The binder covered a patch on the Ras-associating domain of mouse afadin formed by β-strands, an adjoining loop and nearby helical residues. This surface mixes hydrophobic side chains with hydroxyls, positive charges and accessible backbone. All structures and binding effects described here were computed, and none was measured.

Target: SGGTLRIYADSLKPNIPYKTILLSTTDTADFAVAESLEKYGLEKENPKDYCIARVMLPPGAQHSDERGAKEIILDDDECPLQIFREWPSDKGILVFQLKRRPP

Starting minibinder: NDDDLMIRELIVTISRTPKGNYKYDFQYANPDFPSDSITAPPPKDLATAKRNATEYGRQFAEQGGIKGVRVRLRLQQ

The predicted pose of the binder on its target:
Amino acid sequence: SGGTLRIYADSLKPNIPYKTILLSTTDTADFAVAESLEKYGLEKENPKDYCIARVMLPPGAQHSDERGAKEIILDDDECPLQIFREWPSDKGILVFQLKRRPP
Amino acid sequence: NDDDLMIRELIVTISRTPKGNYKYDFQYANPDFPSDSITAPPPKDLATAKRNATEYGRQFAEQGGIKGVRVRLRLQQ
Repeated sequence: SGGTLRIYADSLKPNIPYKTILLSTTDTADFAVAESLEKYGLEKENPKDYCIARVMLPPGAQHSDERGAKEIILDDDECPLQIFREWPSDKGILVFQLKRRPP
Repeated sequence: NDDDLMIRELIVTISRTPKGNYKYDFQYANPDFPSDSITAPPPKDLATAKRNATEYGRQFAEQGGIKGVRVRLRLQQ
């Protein structure tokens, strides 16, 4: 069926540590947004107002410690699970954040 | 020390939903670690469900950065 991917939503639900969604390597970011919104109890929201960002953290950093971290919003057609699995192990920690799309 | 060398156990409970899908609940033996679950379409057979559960559990633990995790399966009737 596919693999699991941990999705953080620190800007939306700060009291929830994370939610896990099931994706294939070809599932796109817009699909992952919809799945993530459902897991976070936000299924009535318009998915077009939301995005998934990838955040690179230094080795050993936690997802909440974003000092110097780079955040890149995924294009709707990028594949988050594929990006995660292809991420070089020596470049630090890659985490994914569900957030409201910036204006 | 023993805490660092202990196998951290992740229990993956496989159950059926009312619609016939499969639910995989991820619970660490240490209750301080967050739990989660996923739902997936039914696999071909129970052996496939168990392989899926083991792999999903391994992936869940890896993303949490917890080393030395042992995945154990539980079937819930």

The 77-residue binder met this patch mainly through its first helix, third strand and the loop before that strand. Each mutant was made from, and compared with, the baseline, meaning the best design up to that point. All mutations were in the binder.

### Mutant 1: Q27E

Q27E versus the baseline was a tie in predicted binding. Neither glutamine nor glutamate at this second-strand position made steady contact with the target, which probably explains why the added charge mattered so little.

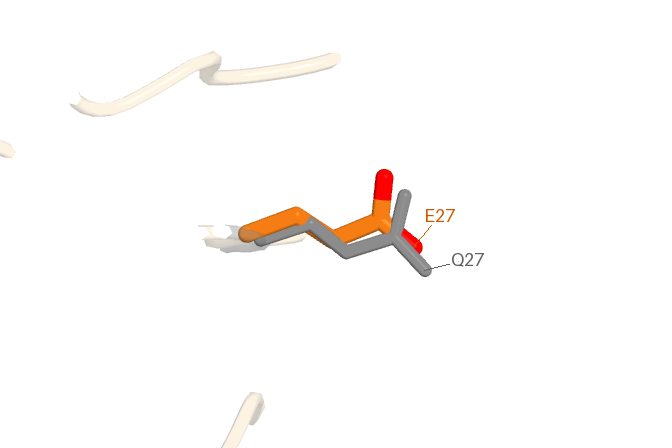
Q27E has no target residue near enough to draw; close-ups show old side chains in gray, new ones in orange and target residues in blue. The close-ups each come from a single predicted structure, whose polar contacts are dashed; the text goes by what most predictions agree on, which may be fewer bonds.

### Mutant 2: A40F

The third strand received A40F, and predicted binding declined sharply. Alanine had only grazed target L22, and with phenylalanine the binder could not be placed reliably. There may have been too little room for a ring.

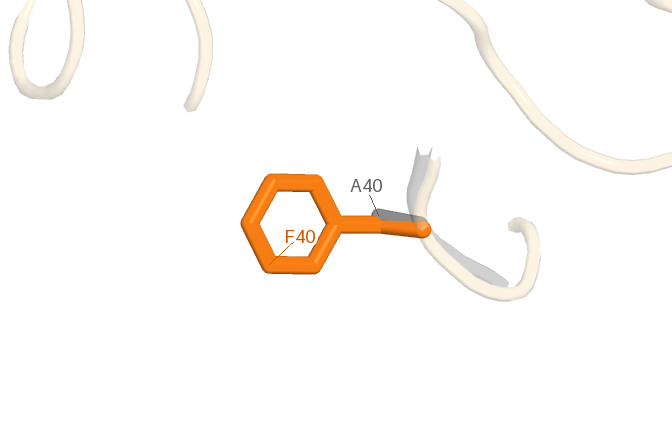
A40F, with the old binder overlaid on the new pose and no target residue near enough to draw.

### Mutant 3: G64N

G64N greatly reduced predicted binding. The helix glycine had lightly touched target R6, and the mutant had no dependable pose. Adding a side chain may have obstructed the helix's close approach.

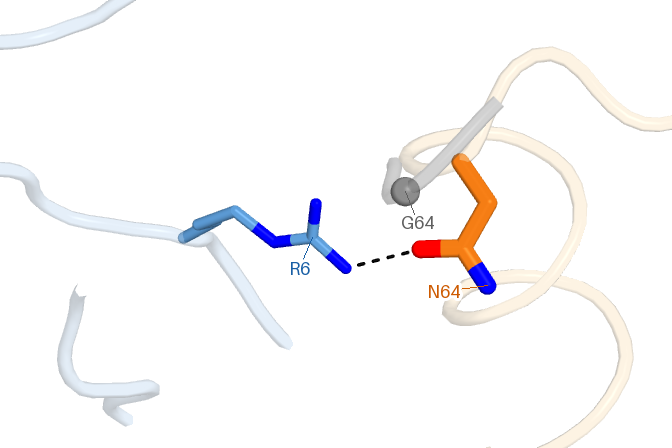
G64N beside target R6.

### Mutant 4: P34Y, D36E, Y56T

With P34Y, D36E and Y56T together, the predicted advantage went heavily to the baseline. P34 had rested on target P17 and Y18, D36 had bonded to target T20 and K39, and Y56 had covered target T4 and L22. No convincing complex remained, and the blame could not be divided.

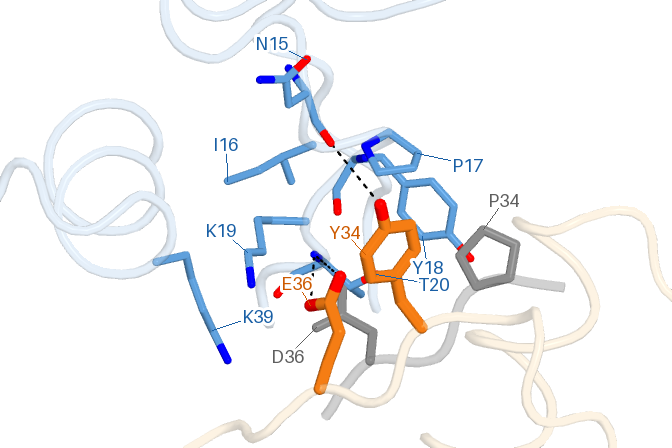
D36E and P34Y near target P17, Y18, K19, T20 and K39.

### Mutant 5: Y56N

Y56N was introduced in the helix, and predicted binding declined. Asparagine still touched target T4 but lost tyrosine's packing against target L22 and its hydrogen bond to target S1. Binder D36 also lost its salt bridge to target K39. The smaller side chain apparently could not span the same surface.

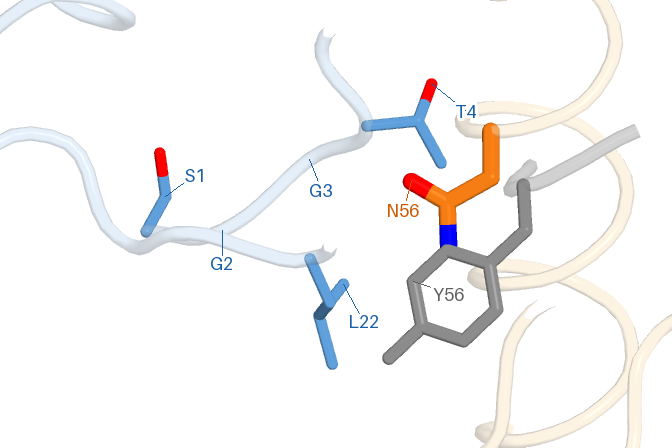
Y56N with target S1, G2, G3, T4 and L22.

### Mutant 6: A40Y, F60D, Q63S

Combining A40Y, F60D and Q63S improved predicted binding and set a new baseline. In the helix, F60 had simply leaned on target Y18. D60 formed a salt bridge with target R6, hydrogen bonds to target Y18 and T20, and backbone hydrogen bonds to target T4 and R6.

S63 preserved glutamine's packing against target L5, R6 and F84, while Y40 reached target L22. The polar network looked like a plausible source of the gain, but this mutant isolated none of the changes.

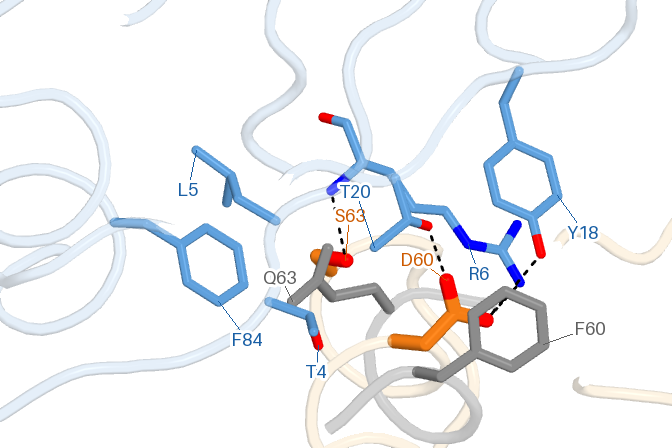
Q63S and F60D among target T4, L5, R6, Y18, T20 and F84.

### Mutant 7: Y40A

Against that baseline, the reversion Y40A had a large predicted advantage, and it was carried forward with D60 and S63. Alanine gave up most of the contact with target L22, but binder P34 gained a backbone hydrogen bond to target Y18, and binder I38 settled against target T4. Removing the ring may have let the strand seat better. The previous combination had evidently improved despite its tyrosine.

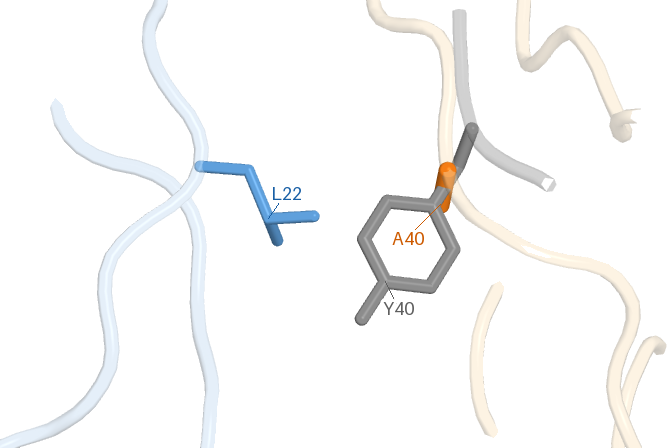
Y40A beside target L22.

### Mutant 8: A40L

The next change was A40L, and the outcome was a decline in predicted binding. Leucine packed against target L22, but binder P34 and I38 lost the contacts they had just gained. Like both aromatics, it fared worse than alanine, suggesting that bulk here disturbed the surrounding fit.

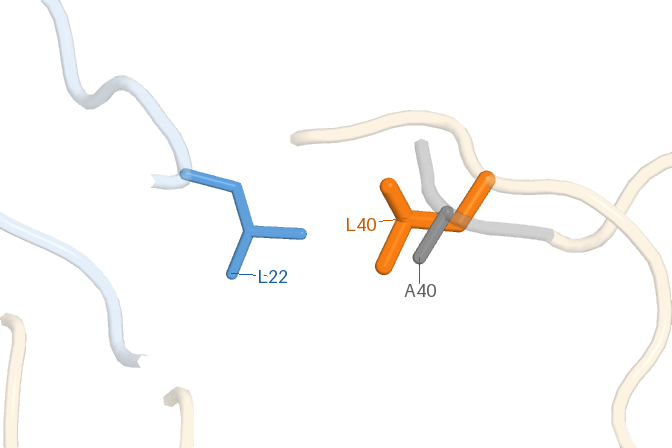
A40L beside target L22.

### Mutant 9: I38Q, E55V, G64D

I38Q, E55V and G64D together cut predicted binding severely, leaving no trustworthy pose. I38 had packed against target T4 and T20, whereas E55 and G64 had only skimmed the surface. Lost hydrophobic packing or crowding at position 64 could each have contributed.

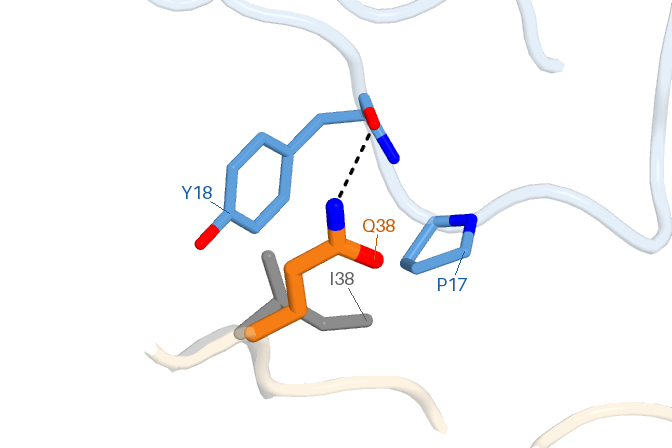
I38Q near target P17 and Y18, with the old binder overlaid on the new pose.

### Mutant 10: D60F

D60F versus the baseline strongly favored the baseline in predicted binding. Phenylalanine lay against target Y18 and T20 but could not reproduce the hydrogen bond to T20 or the salt bridge to target R6. Binder Y28 also lost its hydrogen bond to that arginine. This single reversion suggested that the site suited a small polar group.

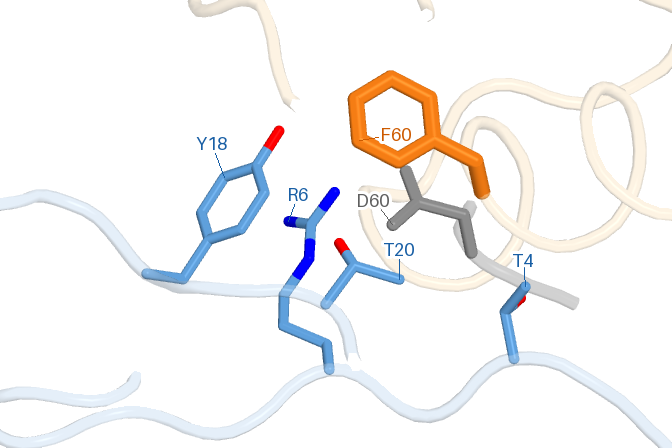
D60F with target T4, R6, Y18 and T20.

### Mutant 11: T54I, D60F, S63Q

The helix received T54I, D60F and S63Q, and predicted binding fell steeply. Position 54 made no steady target contact either way, and Q63 retained the packing against target L5, R6 and F84. F60 again lacked aspartate's side-chain bonds, and since D60F alone had been very costly, it was the likeliest cause.

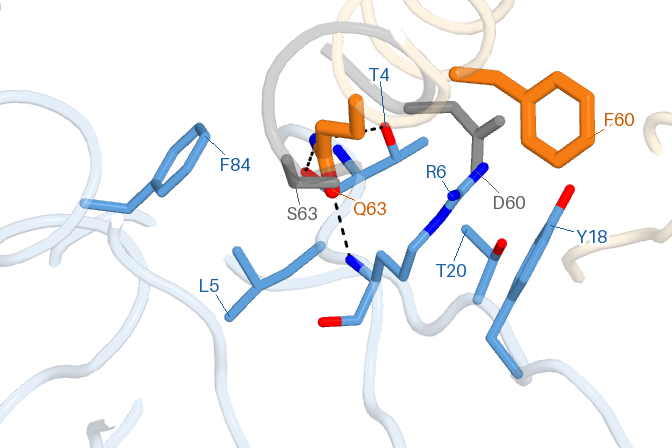
S63Q and D60F among target T4, L5, R6, Y18, T20 and F84.

### Mutant 12: S63Q

S63Q alone did essentially nothing to predicted binding, so serine stayed. Both residues contacted target L5, R6 and F84 and hydrogen-bonded to the R6 backbone. Glutamine's additional bond to the target T4 backbone brought no net benefit.

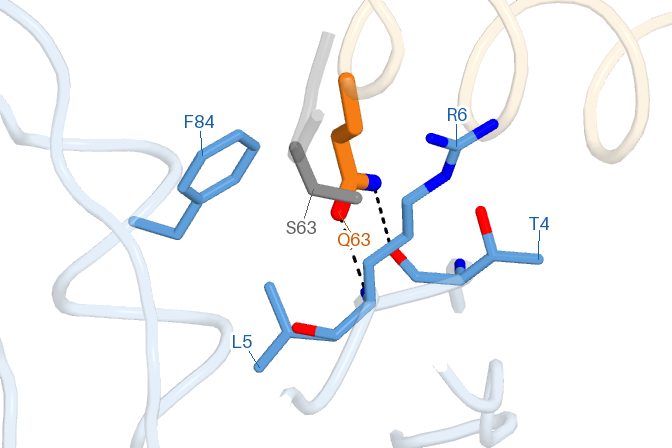
S63Q with target T4, L5, R6 and F84.

### Mutant 13: S35M

Compared with S35M, the baseline held a slight predicted edge. The loop serine had brushed target Y18, while methionine found no steady partner and presumably left a greasy side chain exposed. Contacts elsewhere were both gained and lost, offering no clear explanation.

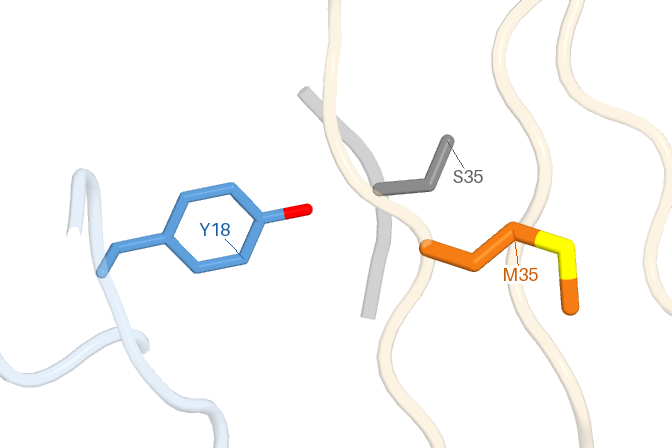
S35M near target Y18.

### Mutant 14: I38N, Q59K, I66E

I38N, Q59K and I66E were made together, and predicted binding dropped sharply, with no reliable placement of the binder. Asparagine replaced the hydrophobic group against target T4 and T20. Lysine put a positive charge near target R85, and glutamate replaced a loop residue that had grazed target R6. Their effects could not be separated.

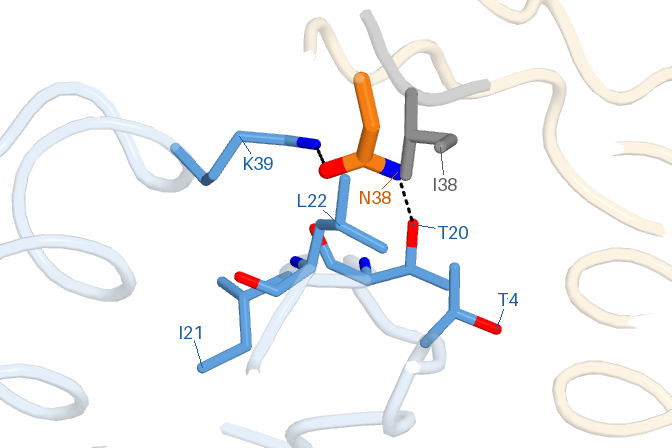
I38N with target T4, T20, I21, L22 and K39.

### Mutant 15: D60T

D60T left predicted binding about the same, and aspartate was retained. Threonine kept the backbone hydrogen bonds to target T4 and R6 and the hydrogen bond to target T20, against which it also packed. It lacked the salt bridge, so compact size and hydrogen bonding probably mattered more than charge.

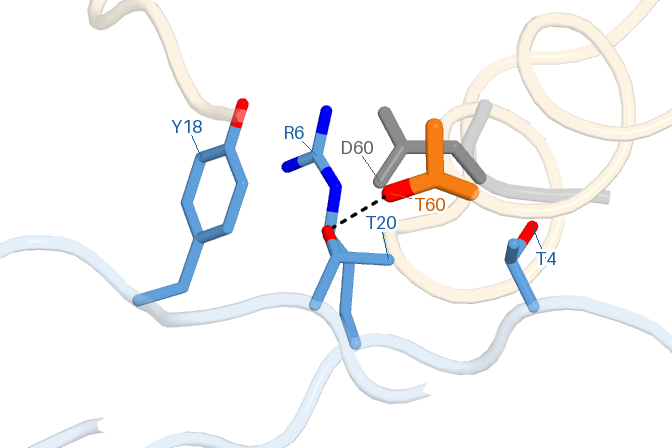
D60T with target T4, R6, Y18 and T20.

### Mutant 16: Q59E

Q59E had a slight predicted advantage over the baseline and replaced it. Glutamine had made only glancing contact with target G3, T4 and R85. From the same helix position, glutamate hydrogen-bonded to the T4 backbone and formed a salt bridge with R85, so charge pairing plausibly supplied the small gain.

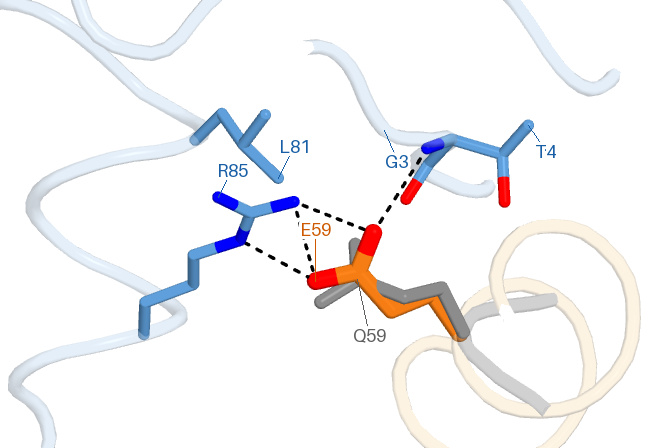
Q59E with target G3, T4, L81 and R85.

### Mutant 17: P34L, Y56N, E62N

P34L, Y56N and E62N were introduced, and the result was a large decline in predicted binding. P34 had rested against target P17 and Y18, Y56 against target G3, T4 and L22, and E62 against target F84. No credible pose survived. Y56N had hurt an earlier baseline by itself, but its share here was unresolved.

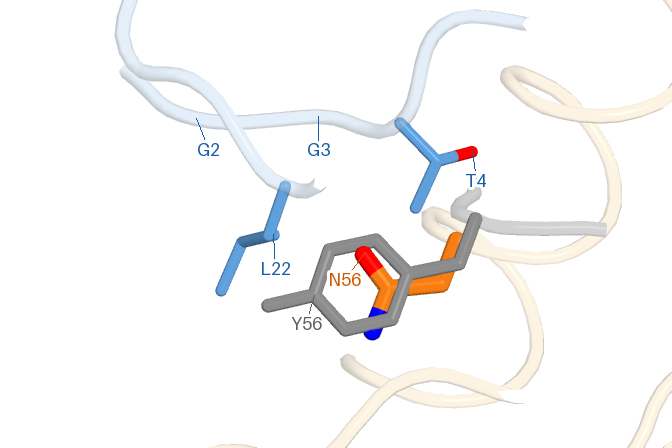
Y56N with target G2, G3, T4 and L22.

### What the predictions favor

The best design carried Q59E, F60D and Q63S, and was predicted to bind far better than the starting binder, with a confidently modelled interface.

Final sequence: NDDDLMIRELIVTISRTPKGNYKYDFQYANPDFPSDSITAPPPKDLATAKRNATEYGREDAESGGIKGVRVRLRLQQ

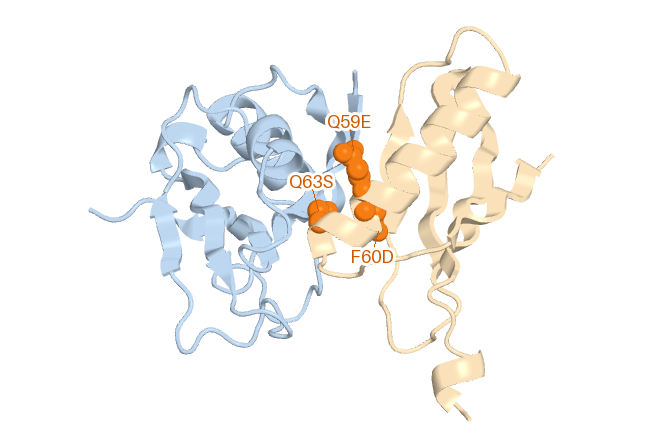
The final complex, with the target in pale blue, the binder in pale orange, and Q59E, F60D and Q63S as orange spheres.

Along the binder's helix, the predictions favor a small hydrogen-bonding residue at 60, either aspartate or threonine, facing target T4, R6 and T20. They also favor tyrosine at 56 across target T4 and L22 and, slightly, glutamate at 59 opposite target R85. Serine and glutamine serve equally at 63, which joins binder E62 against target F84.

The rest of the modelled interface rests on binder Y28 bonding to target R6, P34 against target P17 and Y18, D36 and S37 engaging target K39, and hydrophobic I38 over target T4, T20 and I21. None of these was mutated alone, so the case for keeping each is less direct.

The predictions argue against phenylalanine at binder position 60, asparagine at 56, replacing G64, and putting anything bulky in place of A40, even when the larger residue adds a contact of its own.